# Reading a minibinder's interface with a ladderlectin-like protein

The target is a ladderlectin-like protein from Percomorphaceae, possibly a single domain of it: MIGASKAQEIVCPEGWTRFQGRCYYYNTEALTWPEADANCAGLEASLVSIHSPQEYTFLFQQVPVNGISATWLGGFYLEGEWMWLDGSWFYQGFFAEPSPYNTNPCLSVFSSDGWINYNCNQYFPSFCVKAALSHTGQTE

The starting design is an 81-residue minibinder: MSKYSLPELFELFMKAQSAGIGSPAQFELAKQFAEATGNKELAEAADSPEDRKKFYRDFLKAKKKLQQENPEAFKAYLASR

Co-folded model of the target and the binder:
Amino acid sequence: MIGASKAQEIVCPEGWTRFQGRCYYYNTEALTWPEADANCAGLEASLVSIHSPQEYTFLFQQVPVNGISATWLGGFYLEGEWMWLDGSWFYQGFFAEPSPYNTNPCLSVFSSDGWINYNCNQYFPSFCVKAALSHTGQTE
Amino acid sequence: MSKYSLPELFELFMKAQSAGIGSPAQFELAKQFAEATGNKELAEAADSPEDRKKFYRDFLKAKKKLQQENPEAFKAYLASR
């Protein structure tokens, strides 16, 4: 009983939003897909992977209300398969209207109905994700 | 003495990442990164076309490992580019 009442608090850095044990950051700076990957790495994070409709809906709601551009995710197409940069399993995604994969091998979110693939040299905002830290591992 | 500096290693994998996904240029740059970091297994895998997806995944792991082991240096690199 006492141990349960002292359960770890899952925290995210200032400016990050928590969802189900992970911390998410929306970077408003428009970057190419590789630049967005580097930016997330600089924040000790990765371009986001998505594993449920609830997670997709959560992320889409983080895009500004006038959402007129796509937002980069961590998905990419290589030799017949979609993959996540963070190494997690890529199931069949929530594609709204897919474009040819070989010329548009980078993944984004644009609408509430699904994600869309684009050429990796386009400039978009991006989502970064990292695991939330527990207070028991926190230093002063 | 002839080994690459951390900023040079970061620039090398950034160039590899920016090359077309799956392109010969990307694999050559990733091989140069592997050689520069002394990762002989990855460098040798770059010459094996049989599993390009495995090579790419191993390259991503090596890249991430370098970033995670040198977080302040990578942050400084990004600020300086």

The target's site has a hydrophobic patch formed by Trp33, Phe76, Leu78, Leu85 and Pro105, with acidic Glu79 and Glu81 alongside. A helical stretch presents Asp37 and the small residues Ala38, Ala41 and Gly42, followed by Glu44 in a loop.

All structures here are computed, and each change in binding reflects a prediction about the interface, not a measurement. Every mutant is made from the working design, the best so far, and compared with it.

## Glu41Asp/Pro71Ile

The binder's Glu41, in helix 3, has no steady target contact, while its Pro71, in helix 5, rests against target Glu44. Is Glu41Asp/Pro71Ile a downgrade?

Yes, a large one is predicted, with no reliable placement on the target. Proline may help set the shape of helix 5, but either edit could be responsible. Neither is kept.

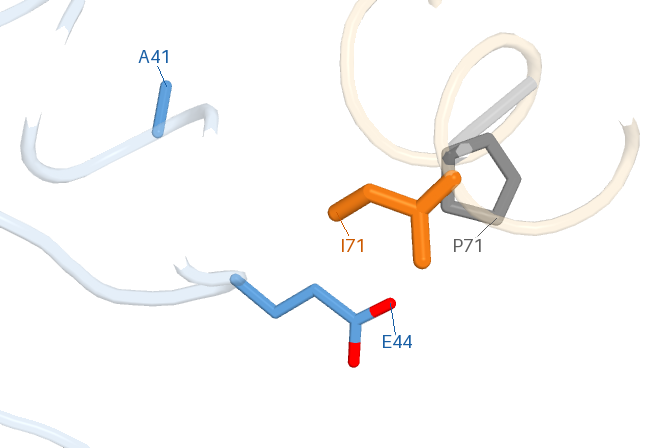
Pro71Ile is overlaid on the earlier pose near target Ala41 and Glu44, with the old side chain gray, the new one orange and target residues blue. Dashes in these pictures mark polar contacts in a single prediction; the text counts only contacts that most of the models share.

## Lys53Arg/Lys64Gln

In binder helix 4, Lys53 lies against target Leu78 and Glu79 and forms a salt bridge with Glu81, while Lys64 grazes target Asp86. Is Lys53Arg/Lys64Gln an improvement or a regression?

Neither: it is predicted to perform on par, so the working design stays. Arg53 preserves the charge and the salt bridge, which may explain the tolerance. Arg53 and Gln64 add hydrogen bonds to the target backbone at Glu79 and Leu85, respectively, and binder Ile21 reaches target Cys120, yet these additions bring no evident benefit.

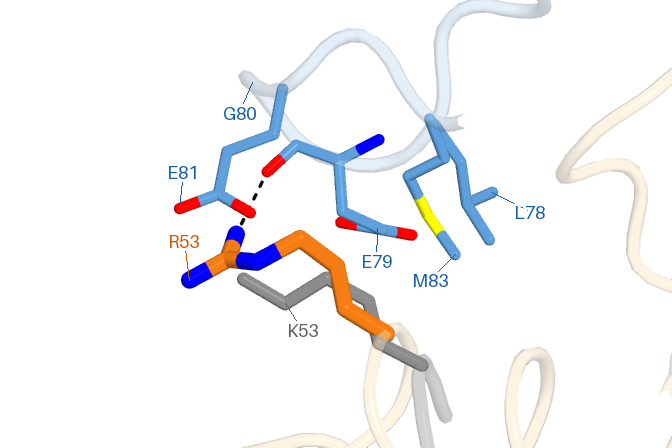
Lys53Arg is shown with target Leu78, Glu79, Glu81 and Met83.

## Arg52Phe/Leu78Gln

Arg52, in binder helix 4, forms a salt bridge with target Glu79, and the binder's own Leu78, in helix 5, covers target Ala38. Where does Arg52Phe/Leu78Gln stand?

Behind the working design in predicted binding, and it is dropped. Its position on the target is uncertain. Removing a charge pair and making a hydrophobic contact polar could each carry a cost.

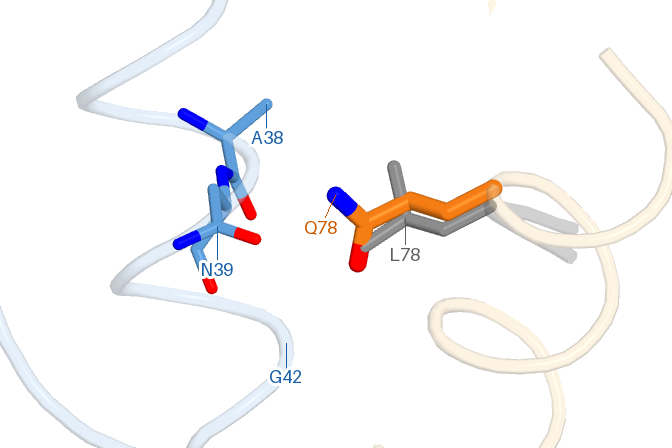
The binder's Leu78Gln is shown beside target Ala38, Asn39 and Gly42.

## Ile21Val

From a binder loop, Ile21 reaches target Trp33, Phe76, Leu78 and Pro105. Does Ile21Val make binding stronger or weaker?

Neither; the prediction is about equal, and isoleucine stays. Valine, smaller by one carbon, retains only the Pro105 contact. The position apparently tolerates a hydrophobic side chain that covers less of the patch.

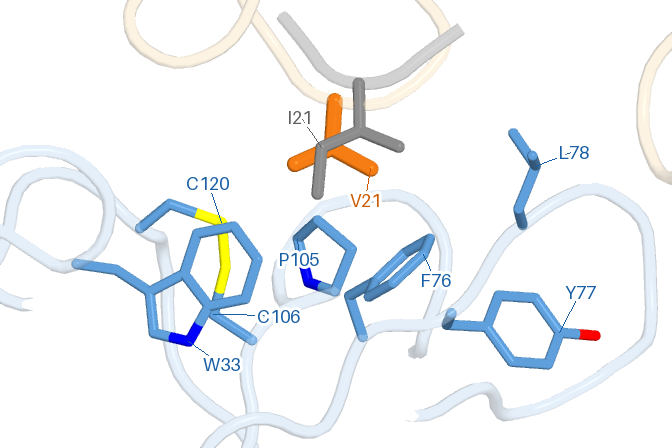
Ile21Val is shown among target Trp33, Phe76, Leu78 and Pro105.

## Leu60Trp

Leu60, in binder helix 4, sits against target Phe76 and Leu85. Should Leu60Trp count as a downgrade?

Yes, it is a predicted downgrade, and leucine stays. No dependable arrangement of the complex emerges. Tryptophan is also hydrophobic, but its broad, rigid ring system may fit poorly where leucine sits.

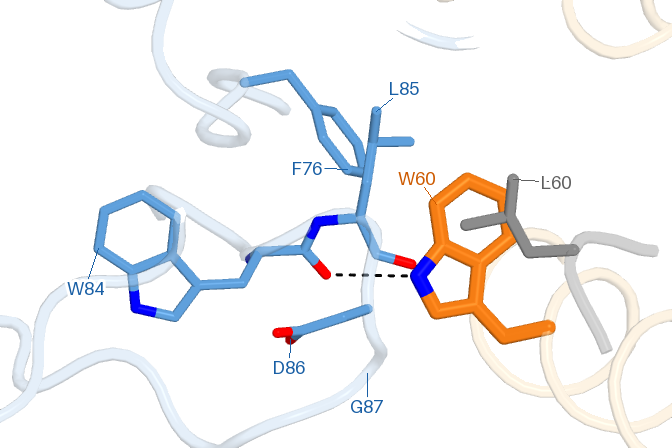
Leu60Trp is shown near target Phe76, Trp84 and Leu85.

## Arg52His/Lys53Tyr

The binder's Arg52 and Lys53 pair with target Glu79 and Glu81, respectively. Does Arg52His/Lys53Tyr bring an improvement or a regression?

A large predicted regression, with no trustworthy pose, so both edits are discarded. Tyrosine is neutral and histidine mostly so, which suggests that the target's acidic edge is left without its positive partners.

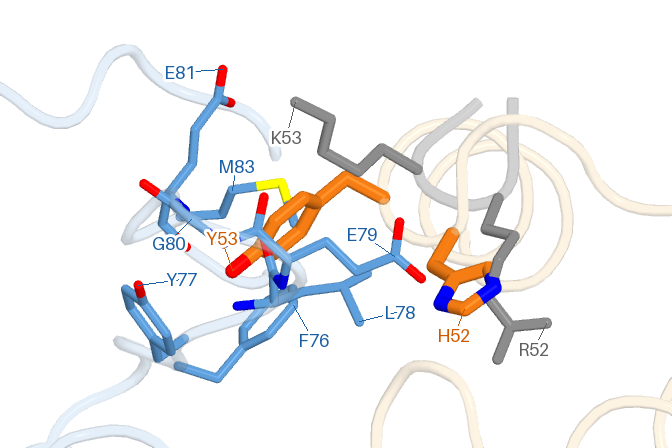
Arg52His/Lys53Tyr is overlaid on the earlier pose beside target Phe76, Leu78, Glu79 and Glu81.

## Gln17Val/Phe74Val

Gln17, in binder helix 1, brushes target Pro34, Asp37 and Leu85. Phe74, in binder helix 5, lies over target Ala41 and Gly42. Where does Gln17Val/Phe74Val fall relative to the working design?

Behind it, according to the prediction, and it is not kept. The new contacts are uncertain. Valine may be too short to cover small target residues as a ring does, although losing glutamine's polar group could matter too.

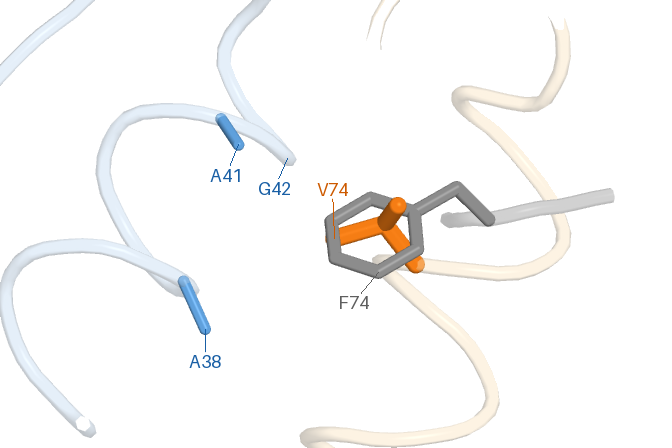
Phe74Val is shown facing target Ala38, Ala41 and Gly42.

## Ile21Arg/Leu60Val

The binder's Ile21 and Leu60 both meet the target's hydrophobic patch, where they share Phe76. Which word suits binding by Ile21Arg/Leu60Val, stronger or weaker?

Weaker, by a wide predicted margin, so the pair is rejected. The model cannot place this mutant with confidence. Burying a charge among nonpolar residues is usually costly, and valine has less reach than leucine, so both edits are plausible causes.

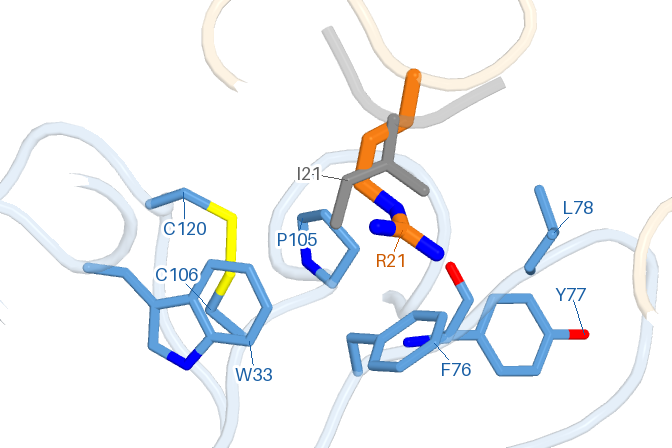
Ile21Arg is overlaid on the earlier pose among target Trp33, Phe76, Leu78 and Pro105.

## Lys75Glu

Lys75, in binder helix 5, makes only glancing contact with target Gly42. Is Lys75Glu a step down?

Yes, the prediction is worse, and lysine stays. With the pose unresolved, the reason is tentative: a negative charge may be unwelcome near target Glu44. The faint original contact does not explain the loss.

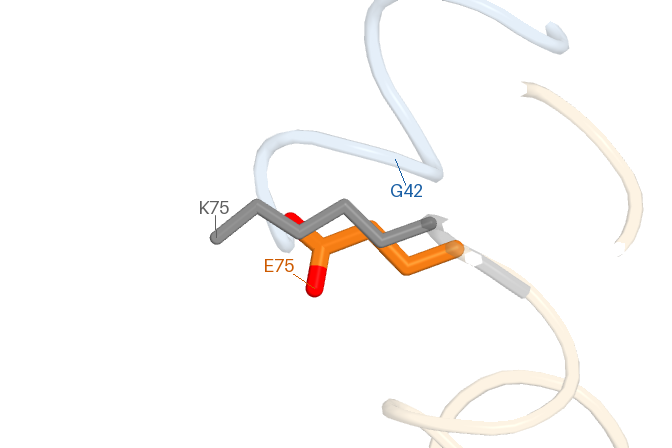
Lys75Glu is shown next to target Gly42.

## Ser18Met/Lys53Asp

Ser18, in binder helix 1, just reaches target Pro34, while binder Lys53 touches target Leu78, Glu79 and Glu81. Is Ser18Met/Lys53Asp an advance or a regression?

A severe regression in the prediction, without a settled pose, and the working design is unchanged. Aspartate would replace a salt bridge with a negative charge beside the target's glutamates. That makes it the likelier cause, though this mutant cannot separate the edits.

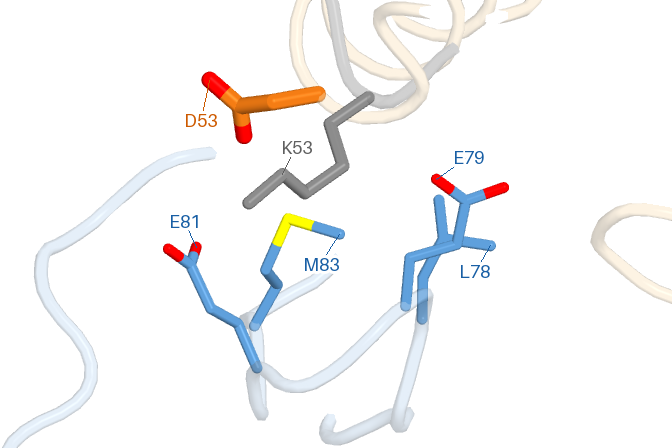
Lys53Asp is overlaid on the earlier pose near target Leu78, Glu79, Glu81 and Met83.

## Lys75Tyr

Lys75Tyr puts an aromatic ring in place of the binder lysine that skims target Gly42. Where does this mutant stand?

Far behind the working design in modelled binding, so it is set aside. It has no reliable placement. Since neutral tyrosine also fares badly, repulsion cannot be the whole story here; lysine's positive charge or flexibility may itself be useful.

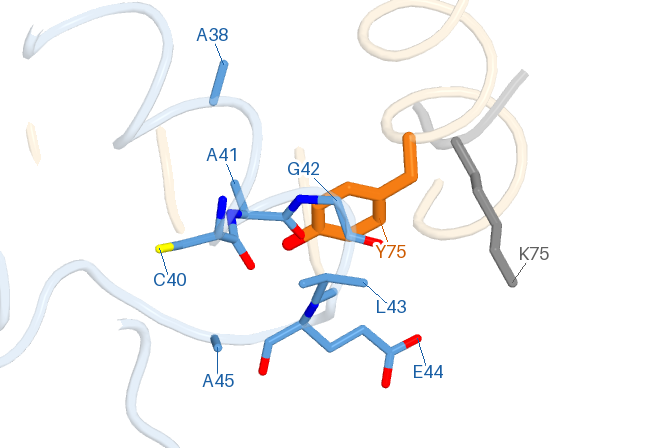
Lys75Tyr is overlaid on the earlier pose beside target Ala41, Gly42, Leu43 and Glu44.

## Leu60Ile/Leu78Glu

Binder Leu60 contacts target Phe76 and Leu85, and binder Leu78 contacts target Ala38. Is binding stronger or weaker with Leu60Ile/Leu78Glu?

It is predicted to be much weaker, with no clear pose, and both leucines remain. Isoleucine branches closer to the backbone and may pack differently, while glutamate brings a charge to a nonpolar contact. Their shares of the loss are unknown.

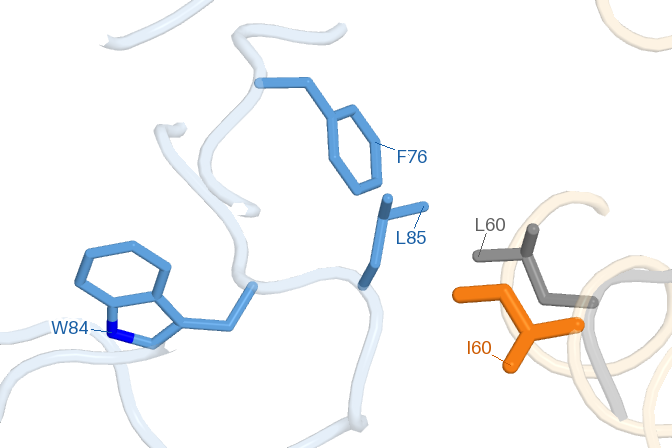
Leu60Ile is overlaid on the earlier pose near target Phe76, Trp84 and Leu85.

## Phe13Met

Phe13, in binder helix 1, makes no consistent contact with the target. Should Phe13Met be considered a downgrade?

No, it is a large predicted upgrade and becomes the working design. Met13 has no steady target contact either, and binder Arg57 loses its salt bridge with target Glu81, so contacts at the edit do not explain the gain. Flexible methionine may let the binder's helices settle differently. In keeping with that idea, binder Gln17 now forms a hydrogen bond with target Asp37, and binder Lys75 a salt bridge with target Glu44.

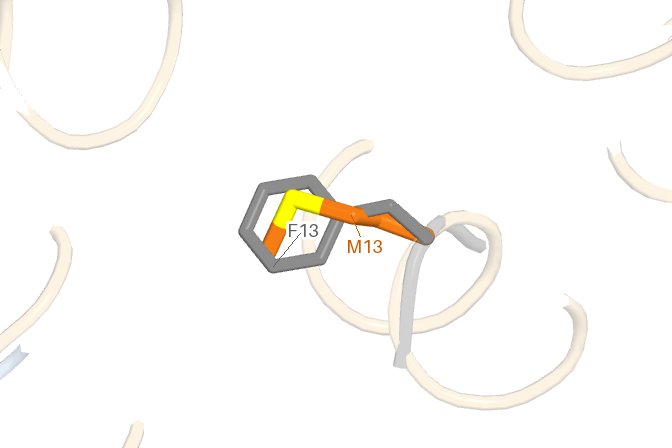
Phe13Met is shown with no target residue close enough to draw.

## Ile21Leu

In the new working design, binder Ile21 still meets target Trp33, Phe76, Leu78 and Pro105. Is Ile21Leu an improvement or a regression?

Neither; its computed binding is on par, and it is not adopted. Leucine keeps the contacts with Phe76 and Pro105. Binder Arg57 regains its bridge to target Glu81, while binder Gln17 and Lys53 lose their packing against target Pro34 and Leu78, respectively. As with valine, hydrophobic character seems to matter more than exact shape.

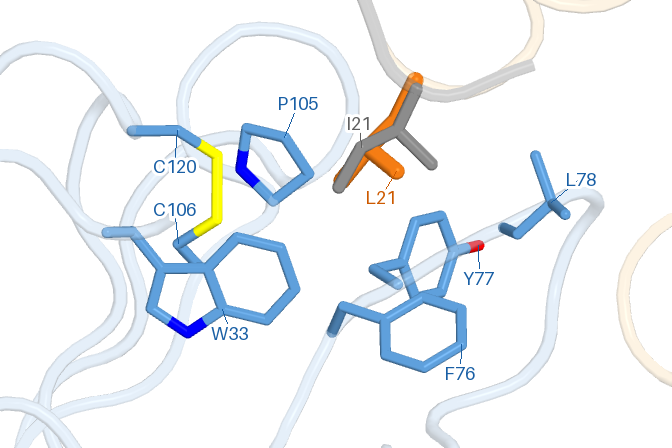
Ile21Leu is shown among target Trp33, Phe76, Leu78 and Pro105.

## Phe74Lys/Lys75His

Binder Phe74 now covers target Ala38, Ala41 and Gly42, while binder Lys75 touches target Gly42 and pairs with Glu44. Where does Phe74Lys/Lys75His land?

Far behind the working design in the prediction, and it is discarded. Its contacts cannot be read reliably. The mutant gives up both an aromatic face and the neighboring lysine's salt bridge, and either may help anchor helix 5.

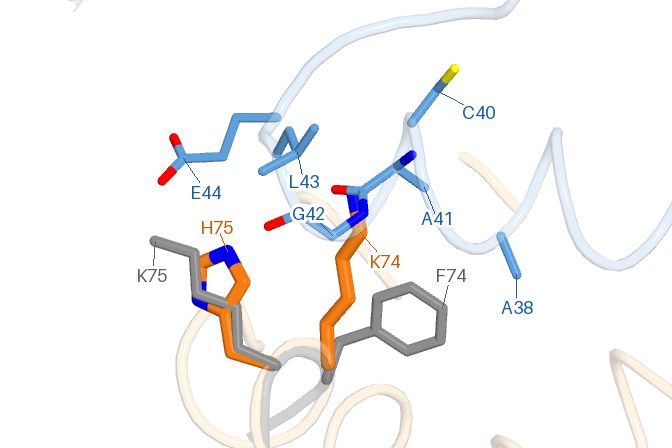
Phe74Lys/Lys75His is overlaid on the earlier pose beside target Ala38, Ala41, Gly42 and Glu44.

## Lys75His

Lys75His alone changes the binder's contact with target Gly42 and Glu44 while leaving binder Phe74 intact. Is binding stronger or weaker?

Much weaker, as modelled, again with an uncertain pose, so lysine stays. This edit is enough for a large loss, which leaves the effect of Phe74Lys unknown. Shorter and mostly uncharged, histidine probably cannot pair with Glu44 as lysine does, a shortcoming that glutamate and tyrosine share.

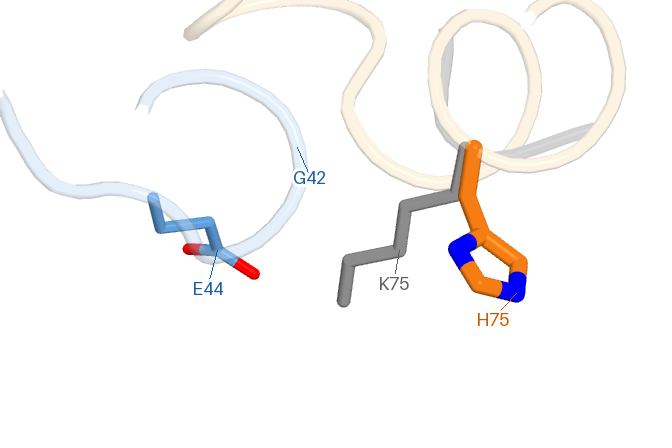
Lys75His is overlaid on the earlier pose near target Gly42 and Glu44.

## Gln17Arg/Leu60Phe

Binder Gln17 rests on target Pro34 and hydrogen-bonds to Asp37, while binder Leu60 meets target Phe76 and Leu85. Is Gln17Arg/Leu60Phe a downgrade?

Yes, a steep one is predicted, with no convincing pose, and neither edit survives. Both add bulk that may crowd existing contacts. Every replacement of Leu60 has accompanied a loss, though only tryptophan is tested alone.

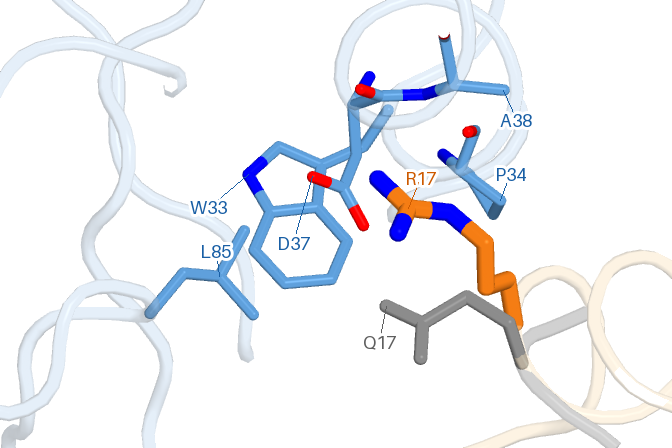
Gln17Arg is overlaid on the earlier pose near target Trp33, Pro34, Asp37 and Leu85.

## Ser18Met/Lys64Arg

Binder Ser18 now sits against target Pro34, and binder Lys64 has no steady partner on the target. Is Ser18Met/Lys64Arg an improvement or a regression?

A predicted improvement, and both edits join the working design. Met18 spans target Pro34 and Glu35. Arg64 lies against target Asp86 and hydrogen-bonds to the backbone of Leu85, while binder Gln17 gains a hydrogen bond to the backbone of target Pro34.

The longer side chains may extend the interface, but neither can take the credit alone. Methionine's presence here does support the suspicion that aspartate drives the loss in Ser18Met/Lys53Asp.

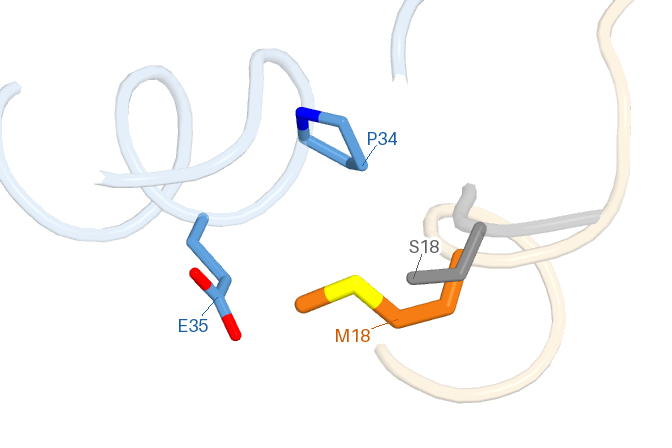
Ser18Met is shown beside target Pro34 and Glu35.

## What does this target want from a binder?

The best design overall carries Phe13Met/Ser18Met/Lys64Arg: MSKYSLPELFELMMKAQMAGIGSPAQFELAKQFAEATGNKELAEAADSPEDRKKFYRDFLKAKRKLQQENPEAFKAYLASR

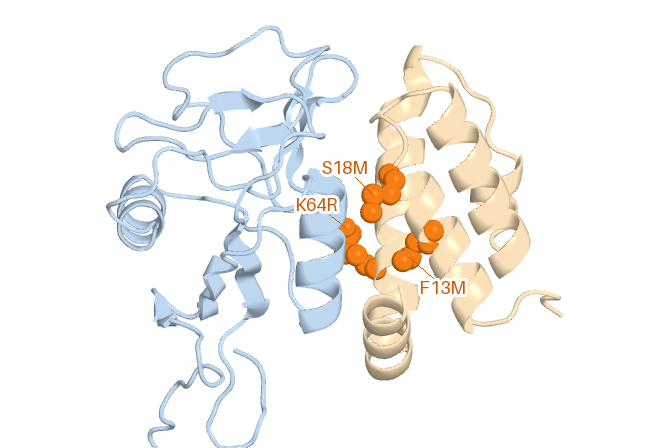
The whole final complex is shown with the target pale blue, the binder pale orange and the Phe13Met/Ser18Met/Lys64Arg side chains as orange spheres.

This design has a confidently modelled interface and is predicted to bind far better than the start. The predictions favor nonpolar cover for the target's hydrophobic patch, supplied by binder Ile21, Tyr56 and Leu60. Position 21 also accepts valine or leucine, whereas position 60 does best with leucine among the residues tried. Binder Met14, Phe74 and Leu78 cover the small residues of the target's helix, although Met14, like Tyr56, is never edited.

Around this core, the predictions favor positive side chains at binder positions 52, 53 and 75, facing target Glu79, Glu81 and Glu44. The evidence is most direct for Lys75. They also favor keeping binder Gln17, adding Met18 and Arg64 together, and placing methionine at position 13, away from direct contact.

The predictions argue against replacing binder Lys75 or putting a bulky ring at position 60. Less directly, since the evidence comes from paired edits, they discourage charged or polar side chains at the hydrophobic contacts and the removal of positive charge opposite the target's glutamates.